# Side-chain replacements in a nanobody against a plasmid stabilization protein

The target is a plasmid stabilization protein from Rhodobacterales, possibly a single domain of it. The site combines a strand with a helical surface whose hydrophobic side chains are bordered by charged ones.

Target sequence: MAQRLIWSDRALDDLEEIVSYIEKDSPLYARNVARKMFARAEALIGQPGQGRCVPEYDGDKDVREVFVHRWRLIYAVYPDHIRIAAVIHGARLMENVKPL

Starting nanobody: QVQLQESGGGLVQAGGSLRLSCTTSGFTSRDHAASWFRQAPGEEREFVGEIFWKIGETRYADSVKGRFTISRDNAKNTFYLQMNSLKTEDTAVYYCARPKPRSLGQTGAEYFDPWGQGTQVTVSS

All structures and outcomes here are computed by a structure prediction model, so real binding may differ. Numbering is sequential along each chain and follows no antibody scheme.

In the starting design, the binder's CDR1 and CDR2 loops meet the helices, while CDR3 pairs with the strand through backbone hydrogen bonding between binder Leu104 and target Trp7. Every replacement is in the binder, and each candidate is made from, and compared with, the best design so far.

## K54I, I55V and Q106Y

Binder Lys54 lies against target Glu16, Ile55 against target Leu15, Glu16 and Phe38, and Gln106 against target Arg4. Together, the replacements are predicted to weaken binding greatly. No reliable pose emerges, so the cause is uncertain, though losing a positive charge near a glutamate and shortening a hydrophobic contact could both contribute.

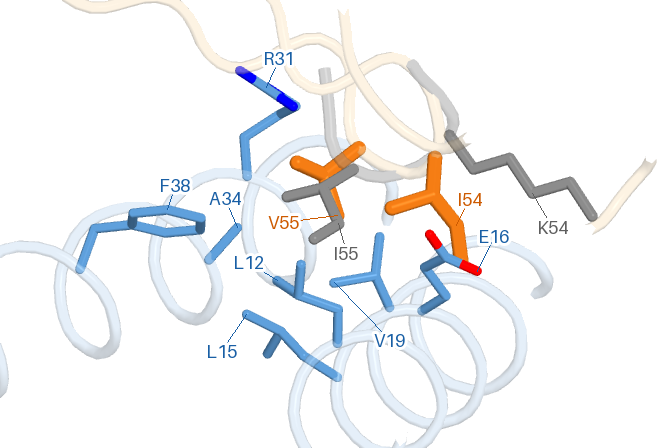
I55V and K54I on the earlier pose near target Leu15, Glu16 and Phe38, with old side chains gray, new ones orange and target residues blue. These views use one predicted model apiece and draw its polar contacts as dashes; a bond that most other predictions lack is treated as absent in the text.

## H32I, I55E and G105M

Binder His32 touches target Leu12 and hydrogen bonds to Glu16, Ile55 covers target Leu15 and Phe38, and Gly105 grazes the strand. This candidate is predicted to be strongly deleterious and cannot be placed with confidence. Isoleucine cannot supply histidine's hydrogen bond, and Glu55 would probably be repelled by target Glu16.

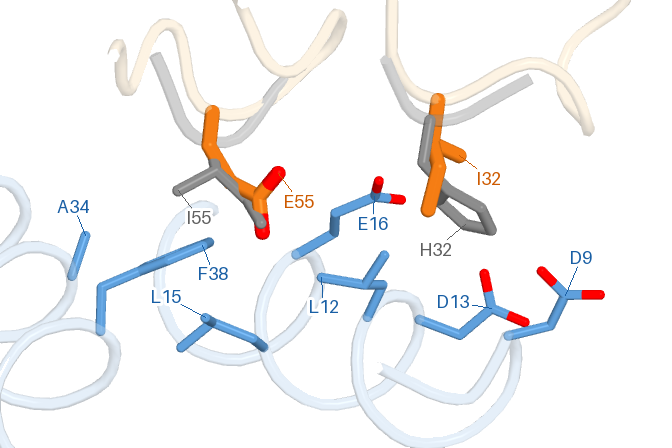
I55E and H32I on the earlier pose, near target Leu12, Leu15 and Glu16.

## F52V and R102G

Binder Phe52 contacts target Leu12 and Phe38, while Arg102 only brushes target Ile6. The pair is predicted to strengthen binding and is carried forward. Val52 keeps the Phe38 contact, the Gly102 backbone hydrogen bonds to target Asp9, and Gln106 bonds to target Arg4, although binder Arg59 loses its salt bridge to target Glu42. Glycine may let CDR3 settle closer, but neither replacement is tested alone.

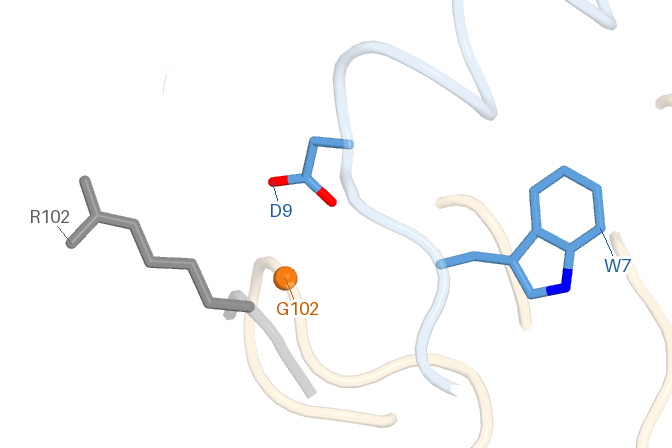
R102G beside target Trp7 and Asp9.

## H32N and I55Q

Binder His32 now hydrogen bonds to target Asp13 and Glu16, and Ile55 still rests on target Leu15, Glu16 and Phe38. Much weaker binding is predicted, with no dependable pose. Asparagine may not reach histidine's partners, and glutamine probably suits the hydrophobic patch poorly.

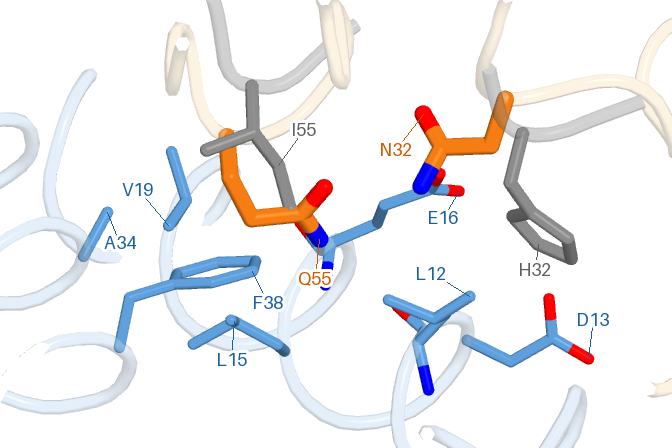
I55Q and H32N on the earlier pose, near target Asp13, Glu16 and Phe38.

## S103P and Y111L

Binder Ser103 lightly touches target Ile6, and Tyr111 has no consistent target contact. The combination is predicted to be highly deleterious, leaving the pose unresolved. Direct contacts do not explain this; proline might distort the backbone beside the strand-pairing binder residue Leu104.

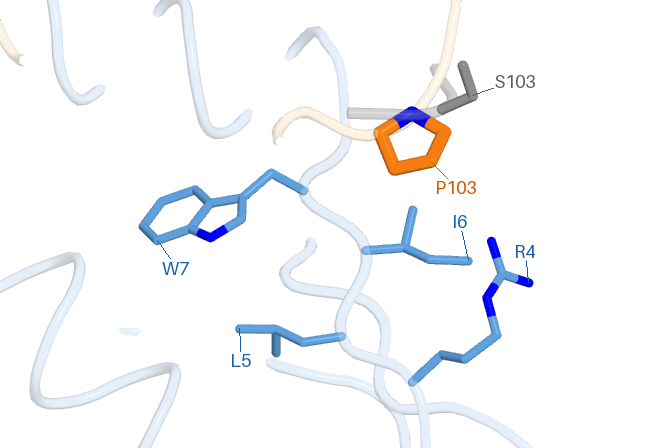
S103P beside the target strand from Arg4 to Trp7.

## I55R and G102S

Binder Ile55 sits on the hydrophobic patch, and the Gly102 backbone bonds to target Asp9. These replacements are predicted to weaken binding sharply, and the model finds no convincing arrangement. Arginine may bury a charge despite the nearby target Glu16, while serine may restrict the loop.

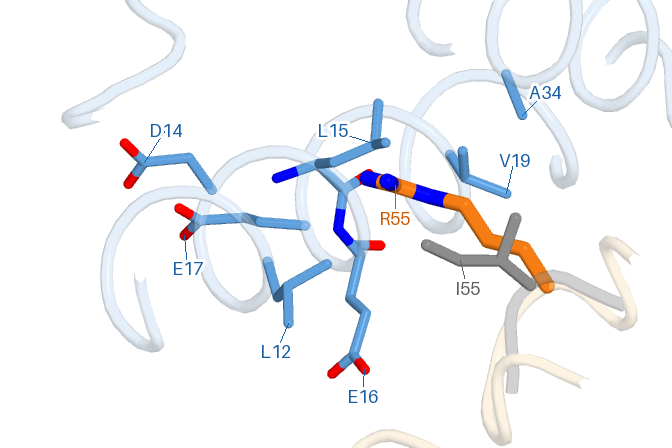
I55R on the earlier pose, near target Leu15, Glu16 and Val19.

## E57D, G102T and S103M

Binder Glu57 lies along target Arg35 and Phe38, Gly102 bonds to target Asp9, and Ser103 skims target Ile6. The prediction is strongly deleterious, without a reliable pose. Shorter reach at position 57 and crowding in CDR3 are both plausible causes.

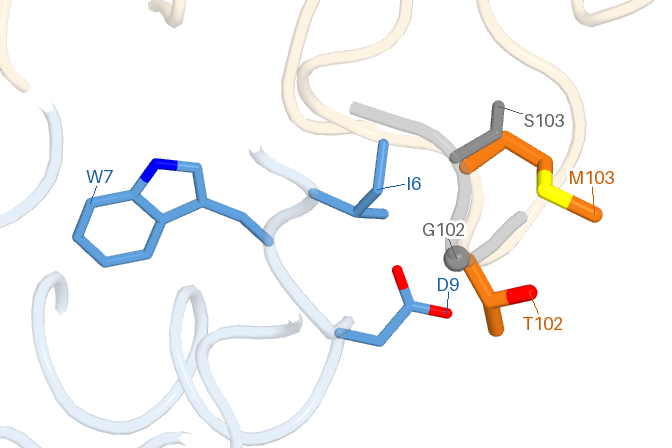
G102T and S103M on the earlier pose, near target Ile6, Trp7 and Asp9.

## I55L

Binder Ile55 contacts target Leu15, Glu16 and Phe38. Its replacement by leucine is predicted to be beneficial, and this becomes the best design so far. Leu55 retains those contacts and adds target Val19. Moving the branch one carbon outward appears to fit the patch better at the same volume.

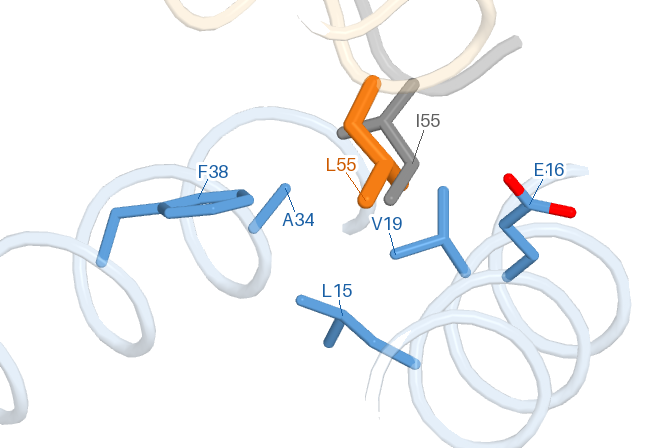
I55L among target Leu15, Glu16, Val19 and Phe38.

## L55W and Q106E

Binder Leu55 occupies that patch, while Gln106 hydrogen bonds to target Arg4 and touches Ile6. Binding is predicted to weaken greatly. Yet Trp55 adds target Ala34, and salt bridges form from Glu106 to target Arg4 and from binder Lys54 to target Glu16. These gains do not explain the result, though tryptophan may be too bulky.

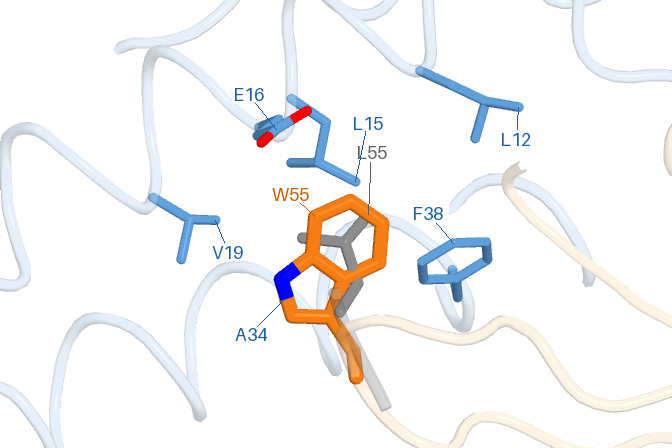
L55W among target Leu15, Val19, Ala34 and Phe38.

## P101I, G102R and G105Q

Binder Pro101 grazes target Asp9, Gly102 bonds to it, and Gly105 brushes target Leu5 and Ile6. The set is predicted to be severely deleterious. Ile101 makes no steady contact, Arg102 engages target Ile6, Trp7 and Asp9, and Gln105 reaches target Leu5, Trp7 and Phe38. However, the pose shifts and binder Leu104 loses its backbone pairing with Trp7, which may outweigh the additions.

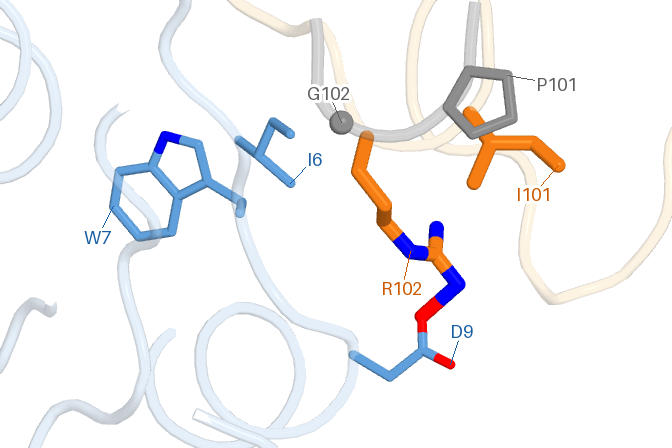
G102R and P101I near target Ile6, Trp7 and Asp9, with the old binder laid onto the new pose.

## V52M and L55V

Binder Val52 touches target Phe38, and Leu55 spans target Leu15, Glu16, Val19 and Phe38. A large loss of binding is predicted, and the placement is uncertain. Valine is probably too short at position 55, though methionine may share responsibility.

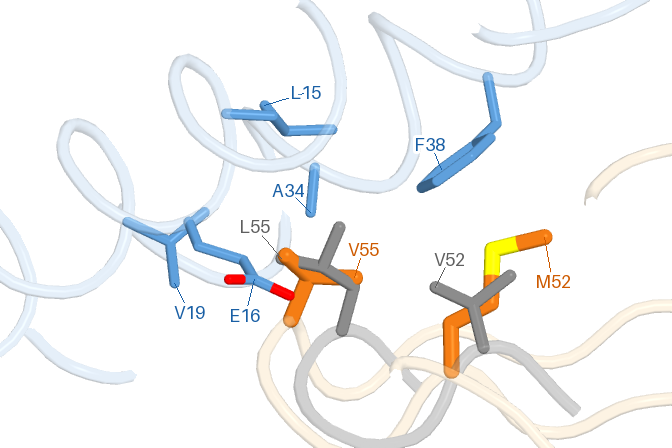
L55V and V52M near target Leu15, Val19 and Phe38.

## H32R, K54R and E57V

Binder His32 bonds to target Asp13 and Glu16, Lys54 touches Glu16, and Glu57 touches target Phe38. This candidate is predicted to weaken binding. Arg32 forms salt bridges with target Asp9, Asp13 and Glu16, Arg54 bridges to Glu16, and Val57 adds target Ala34. Binder Gly102 and Gln106 lose their hydrogen bonds, perhaps offsetting the new charge pairs.

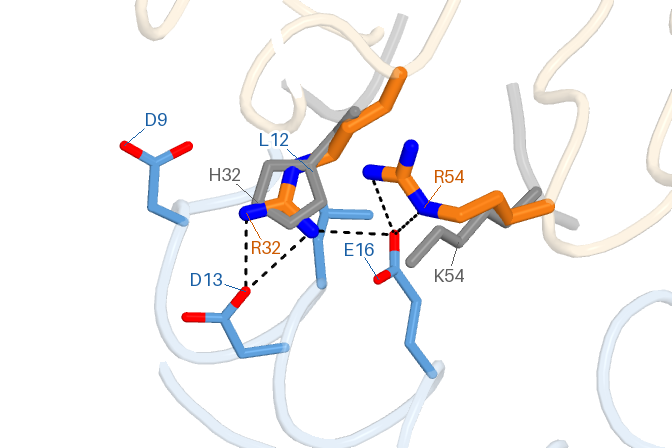
H32R and K54R facing target Asp9, Asp13 and Glu16.

## E57V

Binder Glu57, which rests on target Phe38, is here replaced alone. The change is predicted to be deleterious. Val57 keeps Phe38, and both it and binder Leu55 gain target Ala34, so the contacts offer no clear explanation. Losing a negative charge near target Arg35 may matter.

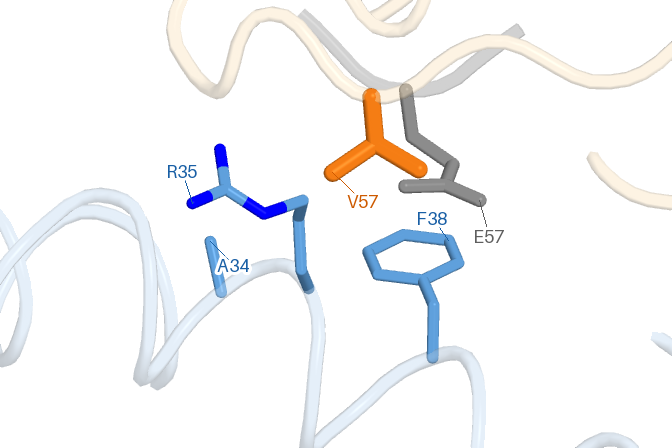
E57V beside target Ala34, Arg35 and Phe38.

## P101L and G105R

Binder Pro101 has only slight contact with target Asp9, as does Gly105 with the strand. The pair is predicted to weaken binding substantially. Leu101 remains peripheral, while Arg105 touches target Phe38 and bridges to Glu42. The pose shifts, costing contacts from binder His32, Val52 and Gly102, which suggests little room for a long side chain at position 105.

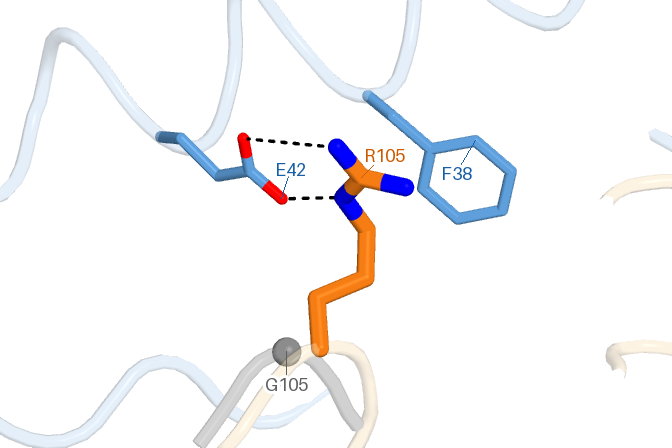
G105R near target Phe38 and Glu42, with the old binder laid onto the new pose.

## L104Y

Binder Leu104 pairs with the backbone of target Trp7 and lies against Trp7 and Leu12. Tyrosine is predicted to be neutral and is not adopted here. It preserves the same contacts, suggesting that either large side chain can support the pairing.

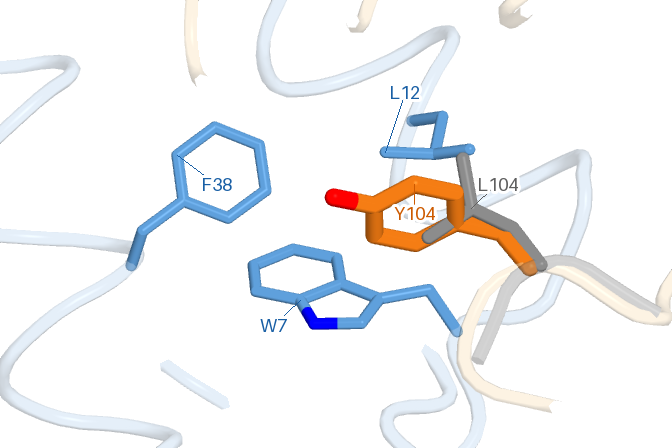
L104Y beside target Trp7, Leu12 and Phe38.

## V52F, E57F and L104Y

Binder Val52 and Glu57 both touch target Phe38, and Leu104 meets target Trp7 and Leu12. The three replacements are predicted to strengthen binding and are carried forward. Phe52 regains target Leu12, Phe57 covers target Arg35 and Phe38, and Tyr104 keeps the backbone pairing. Binder Lys54 gains a salt bridge to target Glu16, while several hydrogen bonds are exchanged. Since L104Y alone is neutral, fuller packing by one or both phenylalanines is a likely explanation, though neither is isolated.

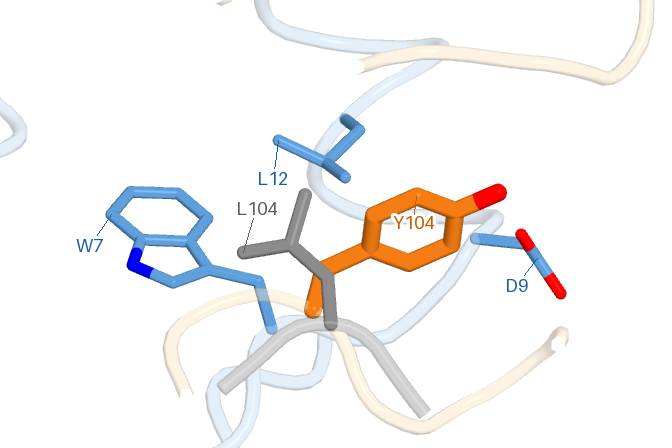
L104Y beside target Trp7, Asp9 and Leu12.

## K54R

Binder Lys54 now forms a salt bridge with target Glu16. Arginine is predicted to leave binding about the same, so lysine stays. The bridge persists, although binder His32 loses a hydrogen bond to target Asp9. Either positive side chain appears adequate.

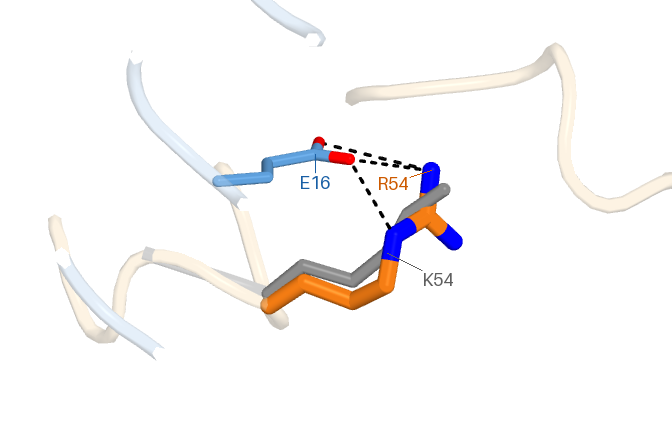
K54R beside target Glu16.

## The resulting design and what the target favors

The best design overall is the V52F, E57F and L104Y candidate, which is predicted to bind much more strongly than the start. Its net replacements are I55L, E57F, R102G and L104Y.

Final nanobody: QVQLQESGGGLVQAGGSLRLSCTTSGFTSRDHAASWFRQAPGEEREFVGEIFWKLGFTRYADSVKGRFTISRDNAKNTFYLQMNSLKTEDTAVYYCARPKPGSYGQTGAEYFDPWGQGTQVTVSS

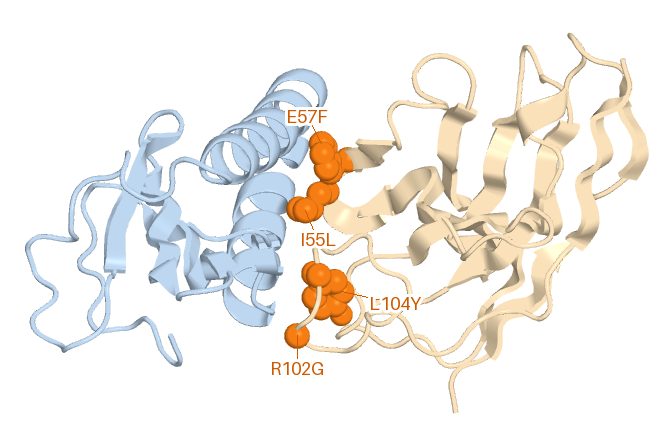
The final complex, with the target pale blue, the binder pale orange and side chains that differ from the start as orange spheres.

The predictions favor a hydrophobic CDR2 surface against the helices. Leucine at binder position 55, reaching target Leu15, Val19 and Phe38, has the clearest support. Phenylalanines at 52 and 57 are favored in combination around target Phe38. Along the acidic edge, the best design keeps binder His32 for hydrogen bonding and a positive side chain at 54 opposite target Glu16.

At the strand, the predictions favor backbone pairing between target Trp7 and a leucine or tyrosine at binder position 104, with glycines at 102 and 105. Binder Gln106 and Tyr111 complete this side by meeting target Arg4.

Valine at binder position 57 is disfavored on its own. Combined replacements also argue against smaller, polar, charged or very bulky residues at 55, proline at 103, and long side chains at 105. Extra salt bridges do not ensure better predicted binding, particularly when existing contacts are lost as they form.